# Design review: a minibinder for an archaeal lipoate–protein ligase

The target was an archaeal lipoate–protein ligase, or possibly one domain of it.

Target sequence: MTGNARLKVPGGKMIEAEVELEGKLIRYVRITGDFYFHPEEELEELEETLKGAPIHALYELVEKFLKEKKVTLVGIDAKDIVKVILNAAGQRD

The site lay across several strands, their loops and a neighboring helix, and mixed aromatic, aliphatic and charged side chains. The binder was a helical protein of 86 residues.

Starting sequence: SEEEYFEEFKESVKDMLELLEELEKKDVSPEIKKNVKKEKKIAKKLIKLNKEEADELADKMEKNPGKHHGPVYNLLRKYWWKRRRQ

Predicted structure:
Amino acid sequence: MTGNARLKVPGGKMIEAEVELEGKLIRYVRITGDFYFHPEEELEELEETLKGAPIHALYELVEKFLKEKKVTLVGIDAKDIVKVILNAAGQRD
Amino acid sequence: SEEEYFEEFKESVKDMLELLEELEKKDVSPEIKKNVKKEKKIAKKLIKLNKEEADELADKMEKNPGKHHGPVYNLLRKYWWKRRRQ
Repeated sequence: MTGNARLKVPGGKMIEAEVELEGKLIRYVRITGDFYFHPEEELEELEETLKGAPIHALYELVEKFLKEKKVTLVGIDAKDIVKVILNAAGQRD
Repeated sequence: SEEEYFEEFKESVKDMLELLEELEKKDVSPEIKKNVKKEKKIAKKLIKLNKEEADELADKMEKNPGKHHGPVYNLLRKYWWKRRRQ
């Protein structure tokens, strides 16, 4: 079961997530939007890192990833990523 | 509608170009400045496309995805996905 959510961040940027869960674990996540994320390959790496992760650990995992990979993120922040994923997980049909 | 998705795509590219211009003015690393200049060139190219050209490029990009990476090309990929879902 795949869930989708879209979030408009105050200040005008849009982030969208597609999530599939297996129990409390992320089976698959895809993150898109009109925000700046560099290095560009690290967005896919973040999606891979989140596979198998417990949904309740999202904030810590995303924050750690962005810091360790020295990601430059503009237009949104880690809280926005986590929020849209949680919203997508709650919107599963 | 496909027309709504195309207009949304164009607006997204304009918004990204504004973000890139703001980021270029900030005190950021030389690596980011170089990447921003590259992404700006792509954004300016995509803004000029009509719907038929955007559709053609999106289809071409899906066949050979390895050469079209980055935040600006991801907007075109999102446009392609939205067209297909409908």

Initially, the binder's first helix lay against target Lys13, Asp34, Phe35, Tyr36 and Val74. Its second helix reached target His38 and Thr72, and its fourth met target Asp34 and Tyr36. All structures and outcomes here came from computational models of the complex, and none was measured. Each variant was made by editing the incumbent, the best binder up to that point.

## 1. Asp15→Ser

Asp15, in the first helix, made a backbone hydrogen bond to target Lys13 and sat near the similarly charged target Asp34. Predicted binding was greatly improved with serine, and the variant became the incumbent. Ser15 kept the backbone bond, added hydrogen bonds to both target residues and packed against Asp34. These bonds and reduced repulsion may have helped in this background, although contacts also formed elsewhere, including binder Leu19 with target Phe35.

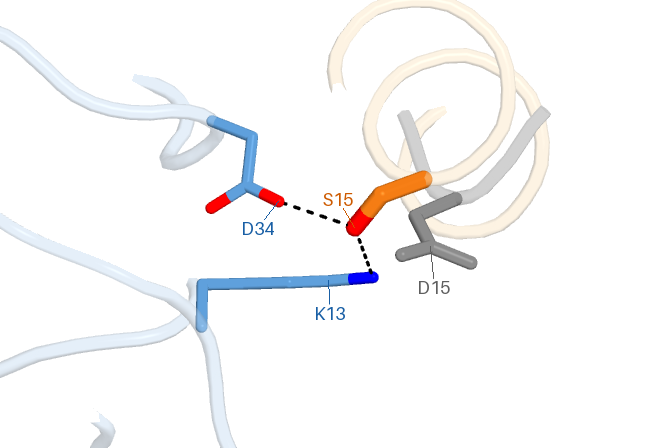
Asp15→Ser beside target Lys13 and Asp34, with the old side chain gray, the new one orange and target residues blue. Dashes in these pictures mark polar contacts in a single prediction; the discussion ignores those that don't recur across predictions.

## 2. Ser15→Ile

Ser15 was hydrogen-bonded to target Lys13 and Asp34. The isoleucine variant scored far below the incumbent and was dropped. Ile15 only grazed target Gly12, Lys13 and Asp34, and binder Leu19 and Leu75 lost some packing. A branched, nonpolar side chain probably fitted this polar spot poorly.

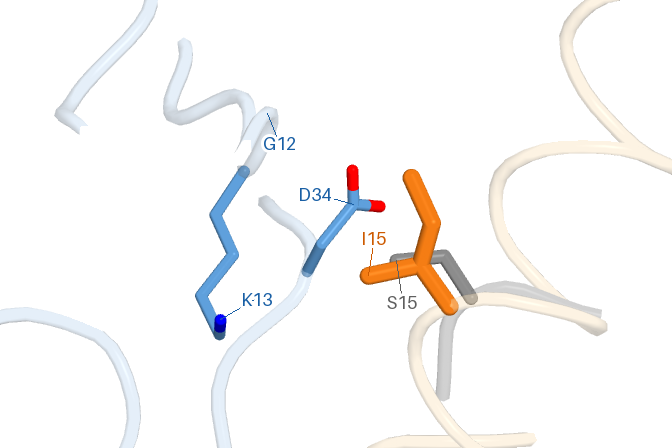
Ser15→Ile with target Gly12, Lys13 and Asp34.

## 3. Glu8→Gln, Leu19→Met and Ile32→Val

In the first helix, Glu8 formed a salt bridge with target Arg6, and Leu19 lay against target Lys13, Phe35, Tyr36 and Val74. In the second, Ile32 touched target Tyr36, His38 and Thr72. The combination was computed to be strongly unfavorable and was discarded. Gln8 had no lasting contact, Met19 lost target Phe35, and Val32 retained only target Thr72. The missing salt bridge and thinner aromatic packing could both have contributed.

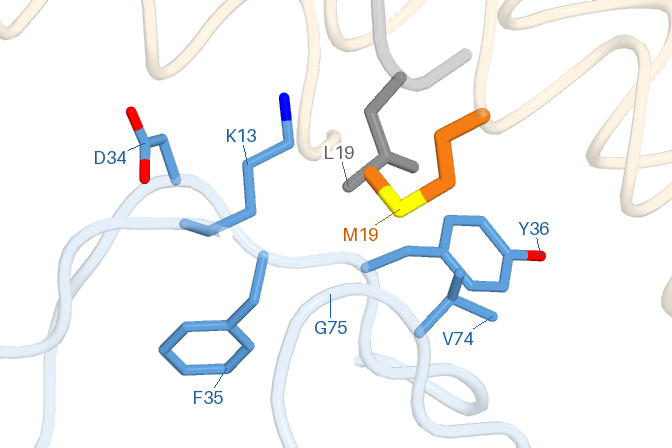
Leu19→Met among target Lys13, Phe35, Tyr36 and Val74.

## 4. Glu31→Thr, Val36→Lys and His69→Tyr

From the second helix, Glu31 hydrogen-bonded to target His38 and Val36 touched target Tyr36. His69, in a binder loop, brushed target Glu40 and Glu44. This variant came out far behind in the prediction, so the incumbent stayed. The binder could not be placed reliably, leaving no contacts to explain the result.

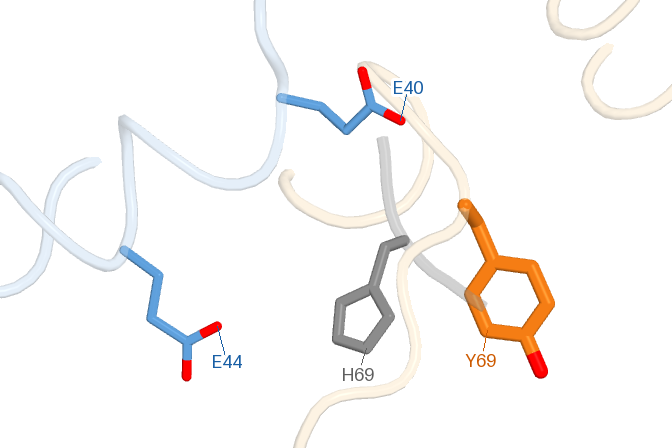
His69→Tyr with target Glu40 and Glu44.

## 5. Met16→Arg

Met16, in the first helix, rested on the target loop residues Asp34 and Phe35. Arginine sharply reduced predicted binding and was not kept. It exchanged that packing for a hydrogen bond to the target Phe35 backbone, while binder Pro71 lost target Tyr36 and binder Leu75 lost target Gly33 and Asp34. The bond apparently could not repay the cost of putting a charge in a packing position.

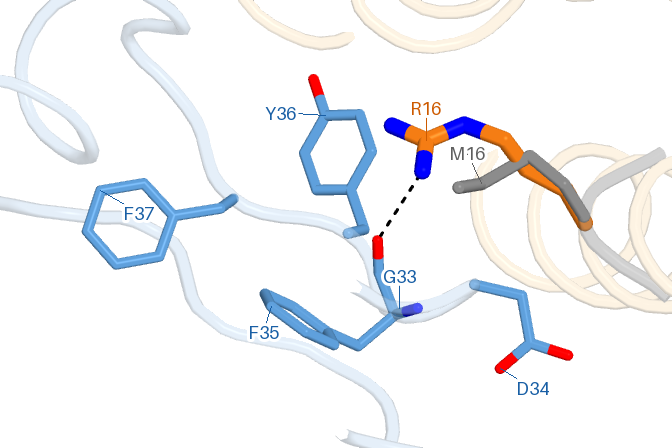
Met16→Arg beside target Gly33 through Phe37.

## 6. Leu19→Val

Leu19 sat among target Lys13, Phe35, Tyr36 and Val74. With valine, the design scored far below the incumbent, and leucine stayed. Val19 touched target Lys13 and Val74 but neither aromatic residue. It was probably too short, and a new salt bridge from binder Glu18 to target Lys13 did not compensate.

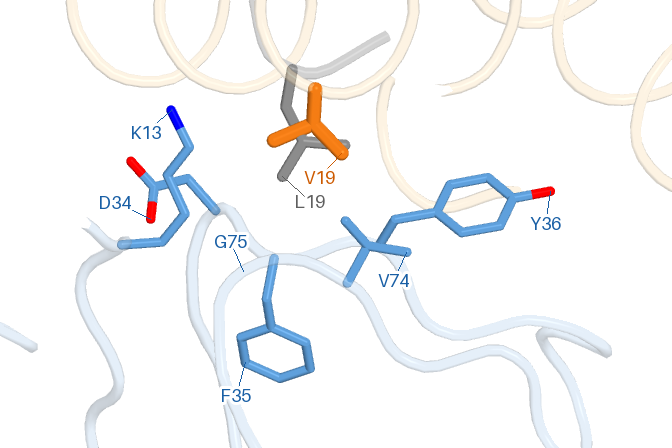
Leu19→Val among target Lys13, Phe35, Tyr36 and Val74.

## 7. Asn74→Arg

Asn74, in the fourth helix, made only glancing contact with target Leu43. Predicted binding was improved, and the arginine variant became the incumbent. Arg74 lay against target Thr32, Phe35 and Leu43, hydrogen-bonded to the target backbone at Gly33 and Phe35, and formed a salt bridge with target Glu40. Arginine likely suited the spot because its long stem could pack while its charged tip reached backbone oxygens and an acid.

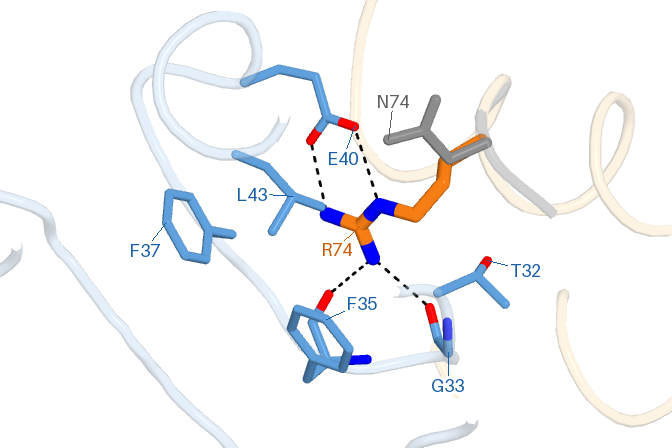
Asn74→Arg with target Thr32, Gly33, Phe35, Glu40 and Leu43.

## 8. Met16→Glu

Met16 still lay against target Asp34 and Phe35. Glutamate was computed to be unfavorable and was set aside. It kept contact with target Asp34 but traded packing against target Phe35 for a hydrogen bond to that residue's backbone. Together with the arginine result, this suggested that charge of either sign was costly here.

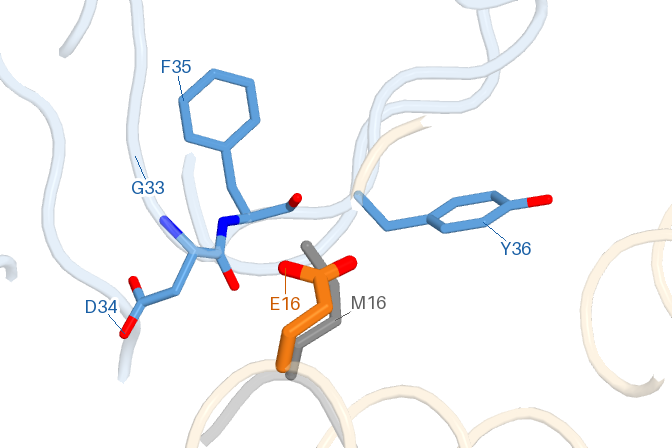
Met16→Glu beside target Gly33 through Tyr36.

## 9. Arg74→Leu

Arg74 linked the target backbone at Gly33 and Phe35 with target Thr32, Glu40 and Leu43. Leucine came out far behind in the prediction, so arginine remained. Leu74 touched only target Leu43, although binder Arg77 gained a salt bridge with target Glu44. A hydrophobic side chain seemingly could not replace arginine's reach and polar bonds.

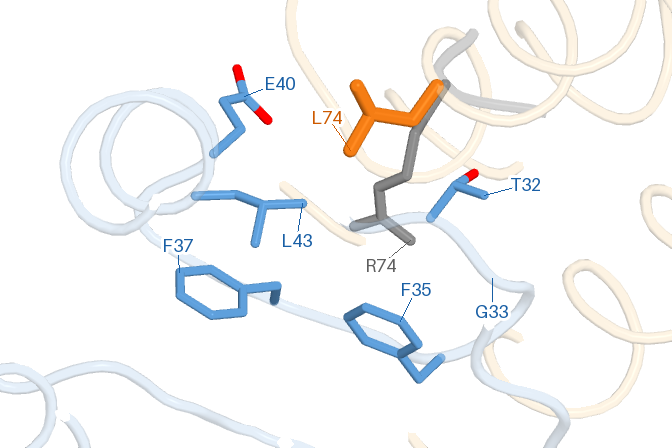
Arg74→Leu with target Thr32, Gly33, Phe35, Glu40 and Leu43.

## 10. Leu19→Gln, Glu31→Gln and Ile32→Leu

Leu19 occupied the patch around target Tyr36, Glu31 bonded to target His38, and Ile32 touched both of those and target Thr72. Predicted binding was greatly reduced, and none of the edits was kept. Gln19 and Leu32 retained their packing partners, and Gln19 added hydrogen bonds to the target backbone at Asp34 and Tyr36, but Gln31 lost its hold. Burying a polar amide or losing the bond to target His38 may have been responsible; the variant could not separate these effects.

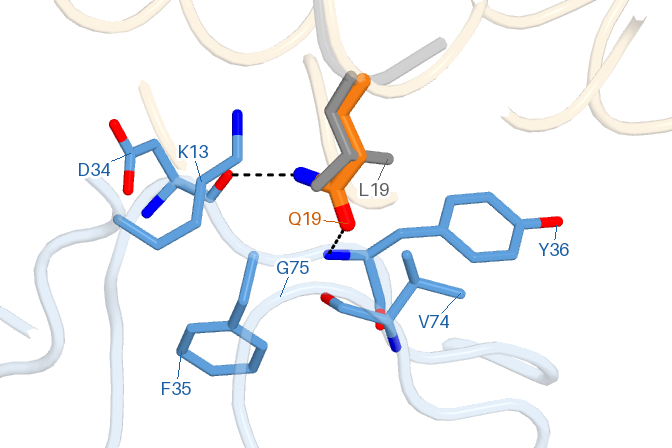
Leu19→Gln among target Lys13, Asp34, Phe35, Tyr36 and Val74.

## 11. Gly70→Ala

Gly70, in the loop before the fourth helix, scarcely reached target Glu40. Alanine scored far below the incumbent and was rejected. Its own contact stayed marginal, but binder Met16, Pro71 and Arg74 lost packing against target Phe35, Tyr36 and Thr32, respectively. Glycine may have allowed a turn that seated the surrounding helices.

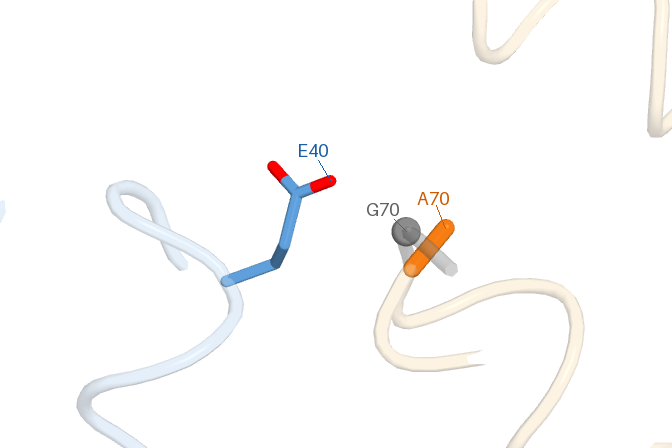
Gly70→Ala near target Glu40.

## 12. His69→Phe

His69 lightly touched target Glu40 and Glu41. Predicted binding was essentially unchanged, and the incumbent stood. Phe69 packed against both glutamates and target Glu44, but a nonpolar ring probably gained little on this acidic surface.

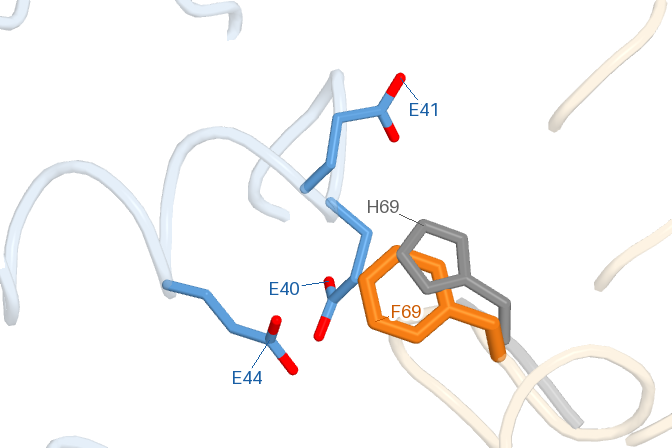
His69→Phe with target Glu40, Glu41 and Glu44.

## 13. Ser12→Leu, Lys78→Arg and Trp81→Arg

Ser12, in the first helix, skimmed target Asp34. In the fourth, Lys78 paired with target Glu16 and touched target Thr32 near the positive target Arg6, while Trp81 rested on target Arg30. The variant came out ahead in the prediction, and all three edits were carried forward. Leu12 packed against target Met14 and Asp34, Arg78 kept lysine's contacts, and Arg81 stayed on target Arg30 despite their shared charge. The added leucine packing was a plausible contributor, but no edit was tested alone.

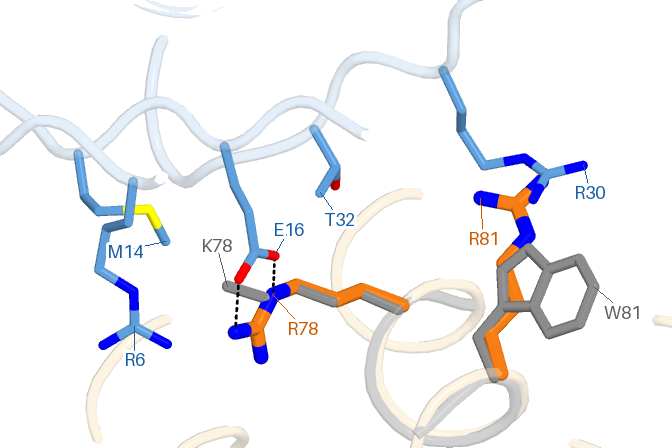
Lys78→Arg and Trp81→Arg with target Arg6, Met14, Glu16, Arg30 and Thr32.

## 14. Met16→Leu, Arg78→Pro and Arg81→Lys

Met16 touched target Asp34 and Phe35, Arg78 engaged target Glu16 and Thr32, and Arg81 lay on target Arg30. Together the edits were computed to be highly unfavorable and were dropped. Leu16 kept only target Asp34, Pro78 lost the salt bridge, and Lys81 made no stable contact. Binder Leu19 also left target Phe35 and Tyr36. Proline may have distorted the fourth helix, though its effect was not isolated.

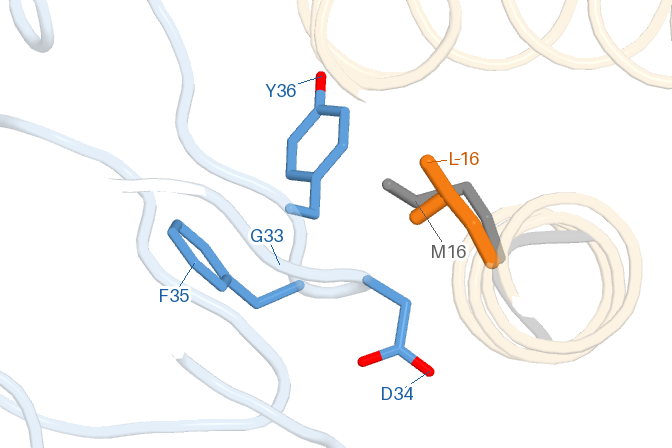
Met16→Leu beside target Gly33 through Tyr36.

## 15. Arg85→Phe

Arg85, near the end of the fourth helix, only just reached target Glu18. The variant scored about level with the incumbent and was not adopted. Phe85 found no consistent partner, suggesting that this position was peripheral.

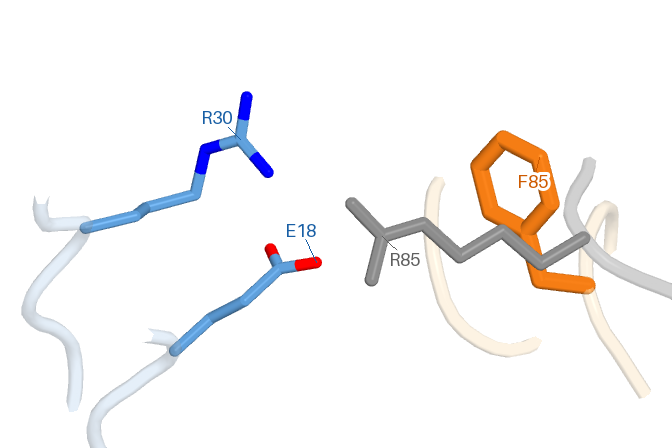
Arg85→Phe with target Glu18 and Arg30.

## 16. Glu31→Asp, Asn35→Asp and Pro71→Asn

Glu31 bonded to target His38, while Asn35, also in the second helix, bonded to target Tyr36 and packed against both. Pro71 touched target Tyr36 and Glu40. Predicted binding was about unchanged, so the incumbent was retained. Both aspartates hydrogen-bonded to target His38, and Asp35 kept the bond to target Tyr36. Asn71 preserved proline's packing and bonded to the target Phe37 backbone, while binder His69 lost its packing. Gains and losses may have balanced.

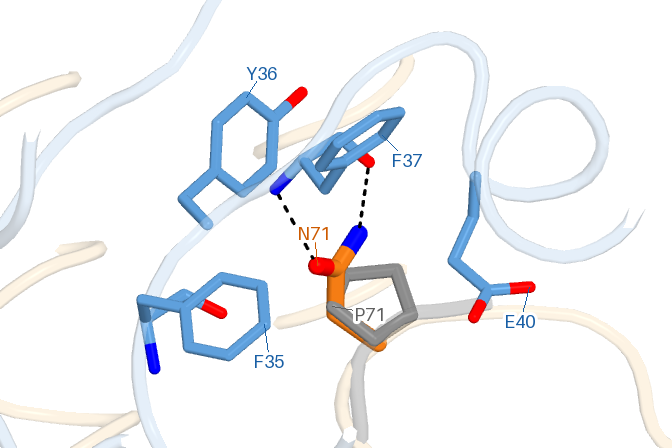
Pro71→Asn with target Phe35, Tyr36, Phe37 and Glu40.

## 17. Met16→Asp, Leu19→Ile and Asn35→Tyr

Met16 and Leu19 together covered target Asp34 through Tyr36, and Asn35 met target Tyr36 and His38. The combination scored far below the incumbent and was discarded. No dependable bound arrangement emerged, so contacts offered no explanation, although charge at binder position 16 had been unfavorable before.

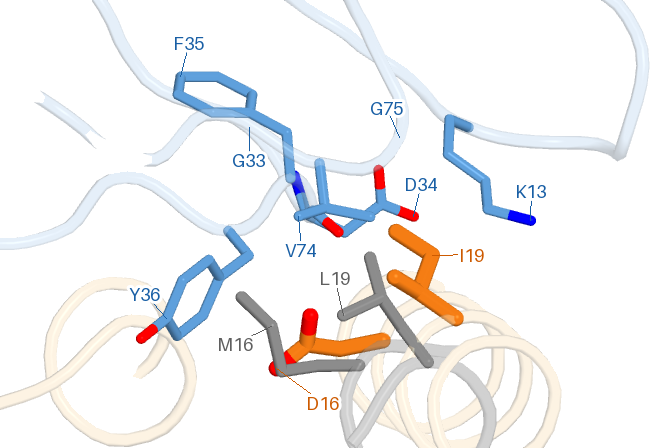
Leu19→Ile and Met16→Asp with target Lys13, Asp34, Phe35, Tyr36 and Val74.

## 18. Met16→Leu

Met16, lying against target Asp34 and Phe35, was this time changed to leucine alone. The edit left predicted binding roughly unchanged, and methionine stayed. Leu16 touched only target Asp34, and binder Leu19 also lost target Phe35. Nonpolar character thus seemed more important than that particular contact, and the loss in variant 14 probably involved its other edits.

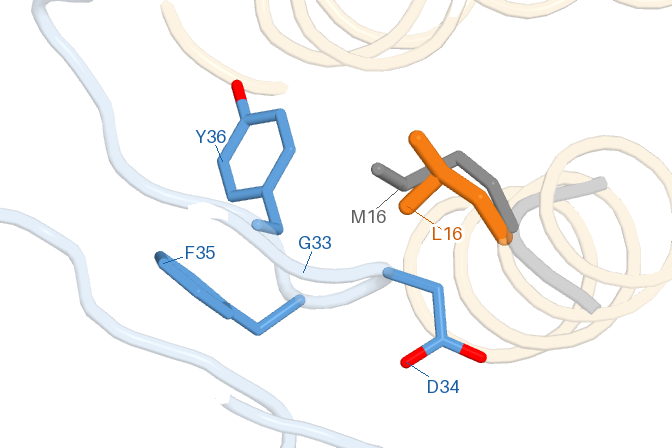
Met16→Leu with target Gly33, Asp34, Phe35 and Tyr36.

## 19. Ser15→Asp

Ser15 hydrogen-bonded to target Lys13 and Asp34, and this edit restored the starting residue. The variant came out about even in the prediction, and serine was retained. Asp15 kept the backbone bond and packed against target Asp34 despite their like charges. Serine's early advantage apparently depended on context. Later edits may have steadied the interface, but the contacts did not settle this.

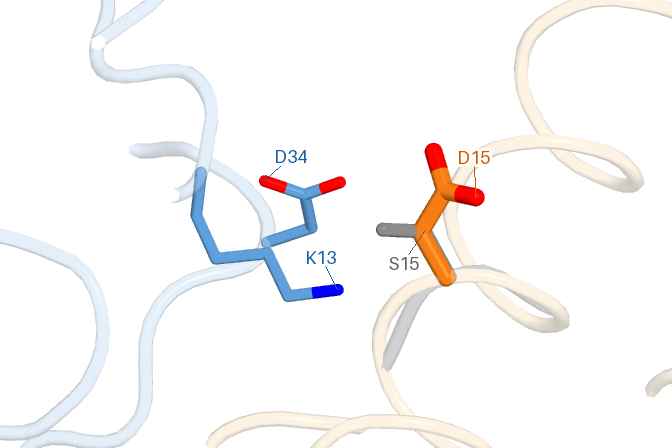
Ser15→Asp beside target Lys13 and Asp34.

## The resulting design and the target's preferences

Variant 13 was the best overall, with predicted binding greatly improved over the start and a confidently modelled interface. It carried Ser12→Leu, Asp15→Ser, Asn74→Arg, Lys78→Arg and Trp81→Arg.

Final sequence: SEEEYFEEFKELVKSMLELLEELEKKDVSPEIKKNVKKEKKIAKKLIKLNKEEADELADKMEKNPGKHHGPVYRLLRRYWRKRRRQ

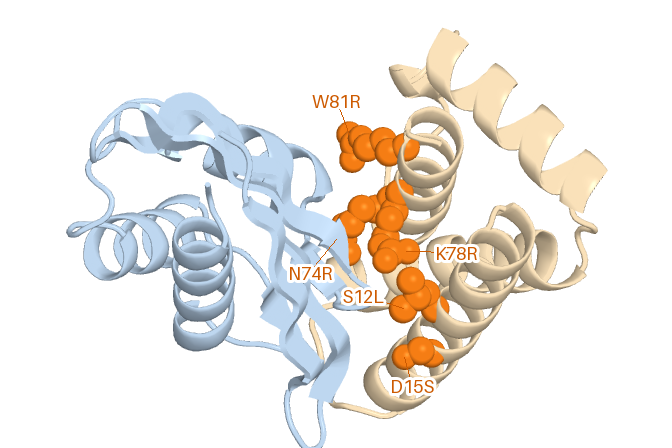
The final complex, with the target pale blue, the binder pale orange and side chains that differ from the start as orange spheres.

The predictions favored a nonpolar binder face over target Phe35, Tyr36 and Val74, with leucine at binder position 19 and methionine or leucine at 16. Binder Leu20, Leu23, Ile32 and Val36 completed that face. Alongside it, they favored arginine at 74 to reach the target backbone and target Glu40, and glycine at 70. Binder position 15 suited a small polar residue, and positions 31 and 35 accepted replacements that preserved hydrogen bonding to target Tyr36 and His38. Binder Leu12, Arg78 and Arg81 were favored as a group, whereas phenylalanine at 69 or 85 brought no computed gain.

The predictions argued against isoleucine at binder position 15, charge at 16, valine at 19, alanine at 70 and leucine at 74. Other replacements of binder Leu19, lysine at 36 and proline at 78 also looked risky, though they were tried only alongside other edits.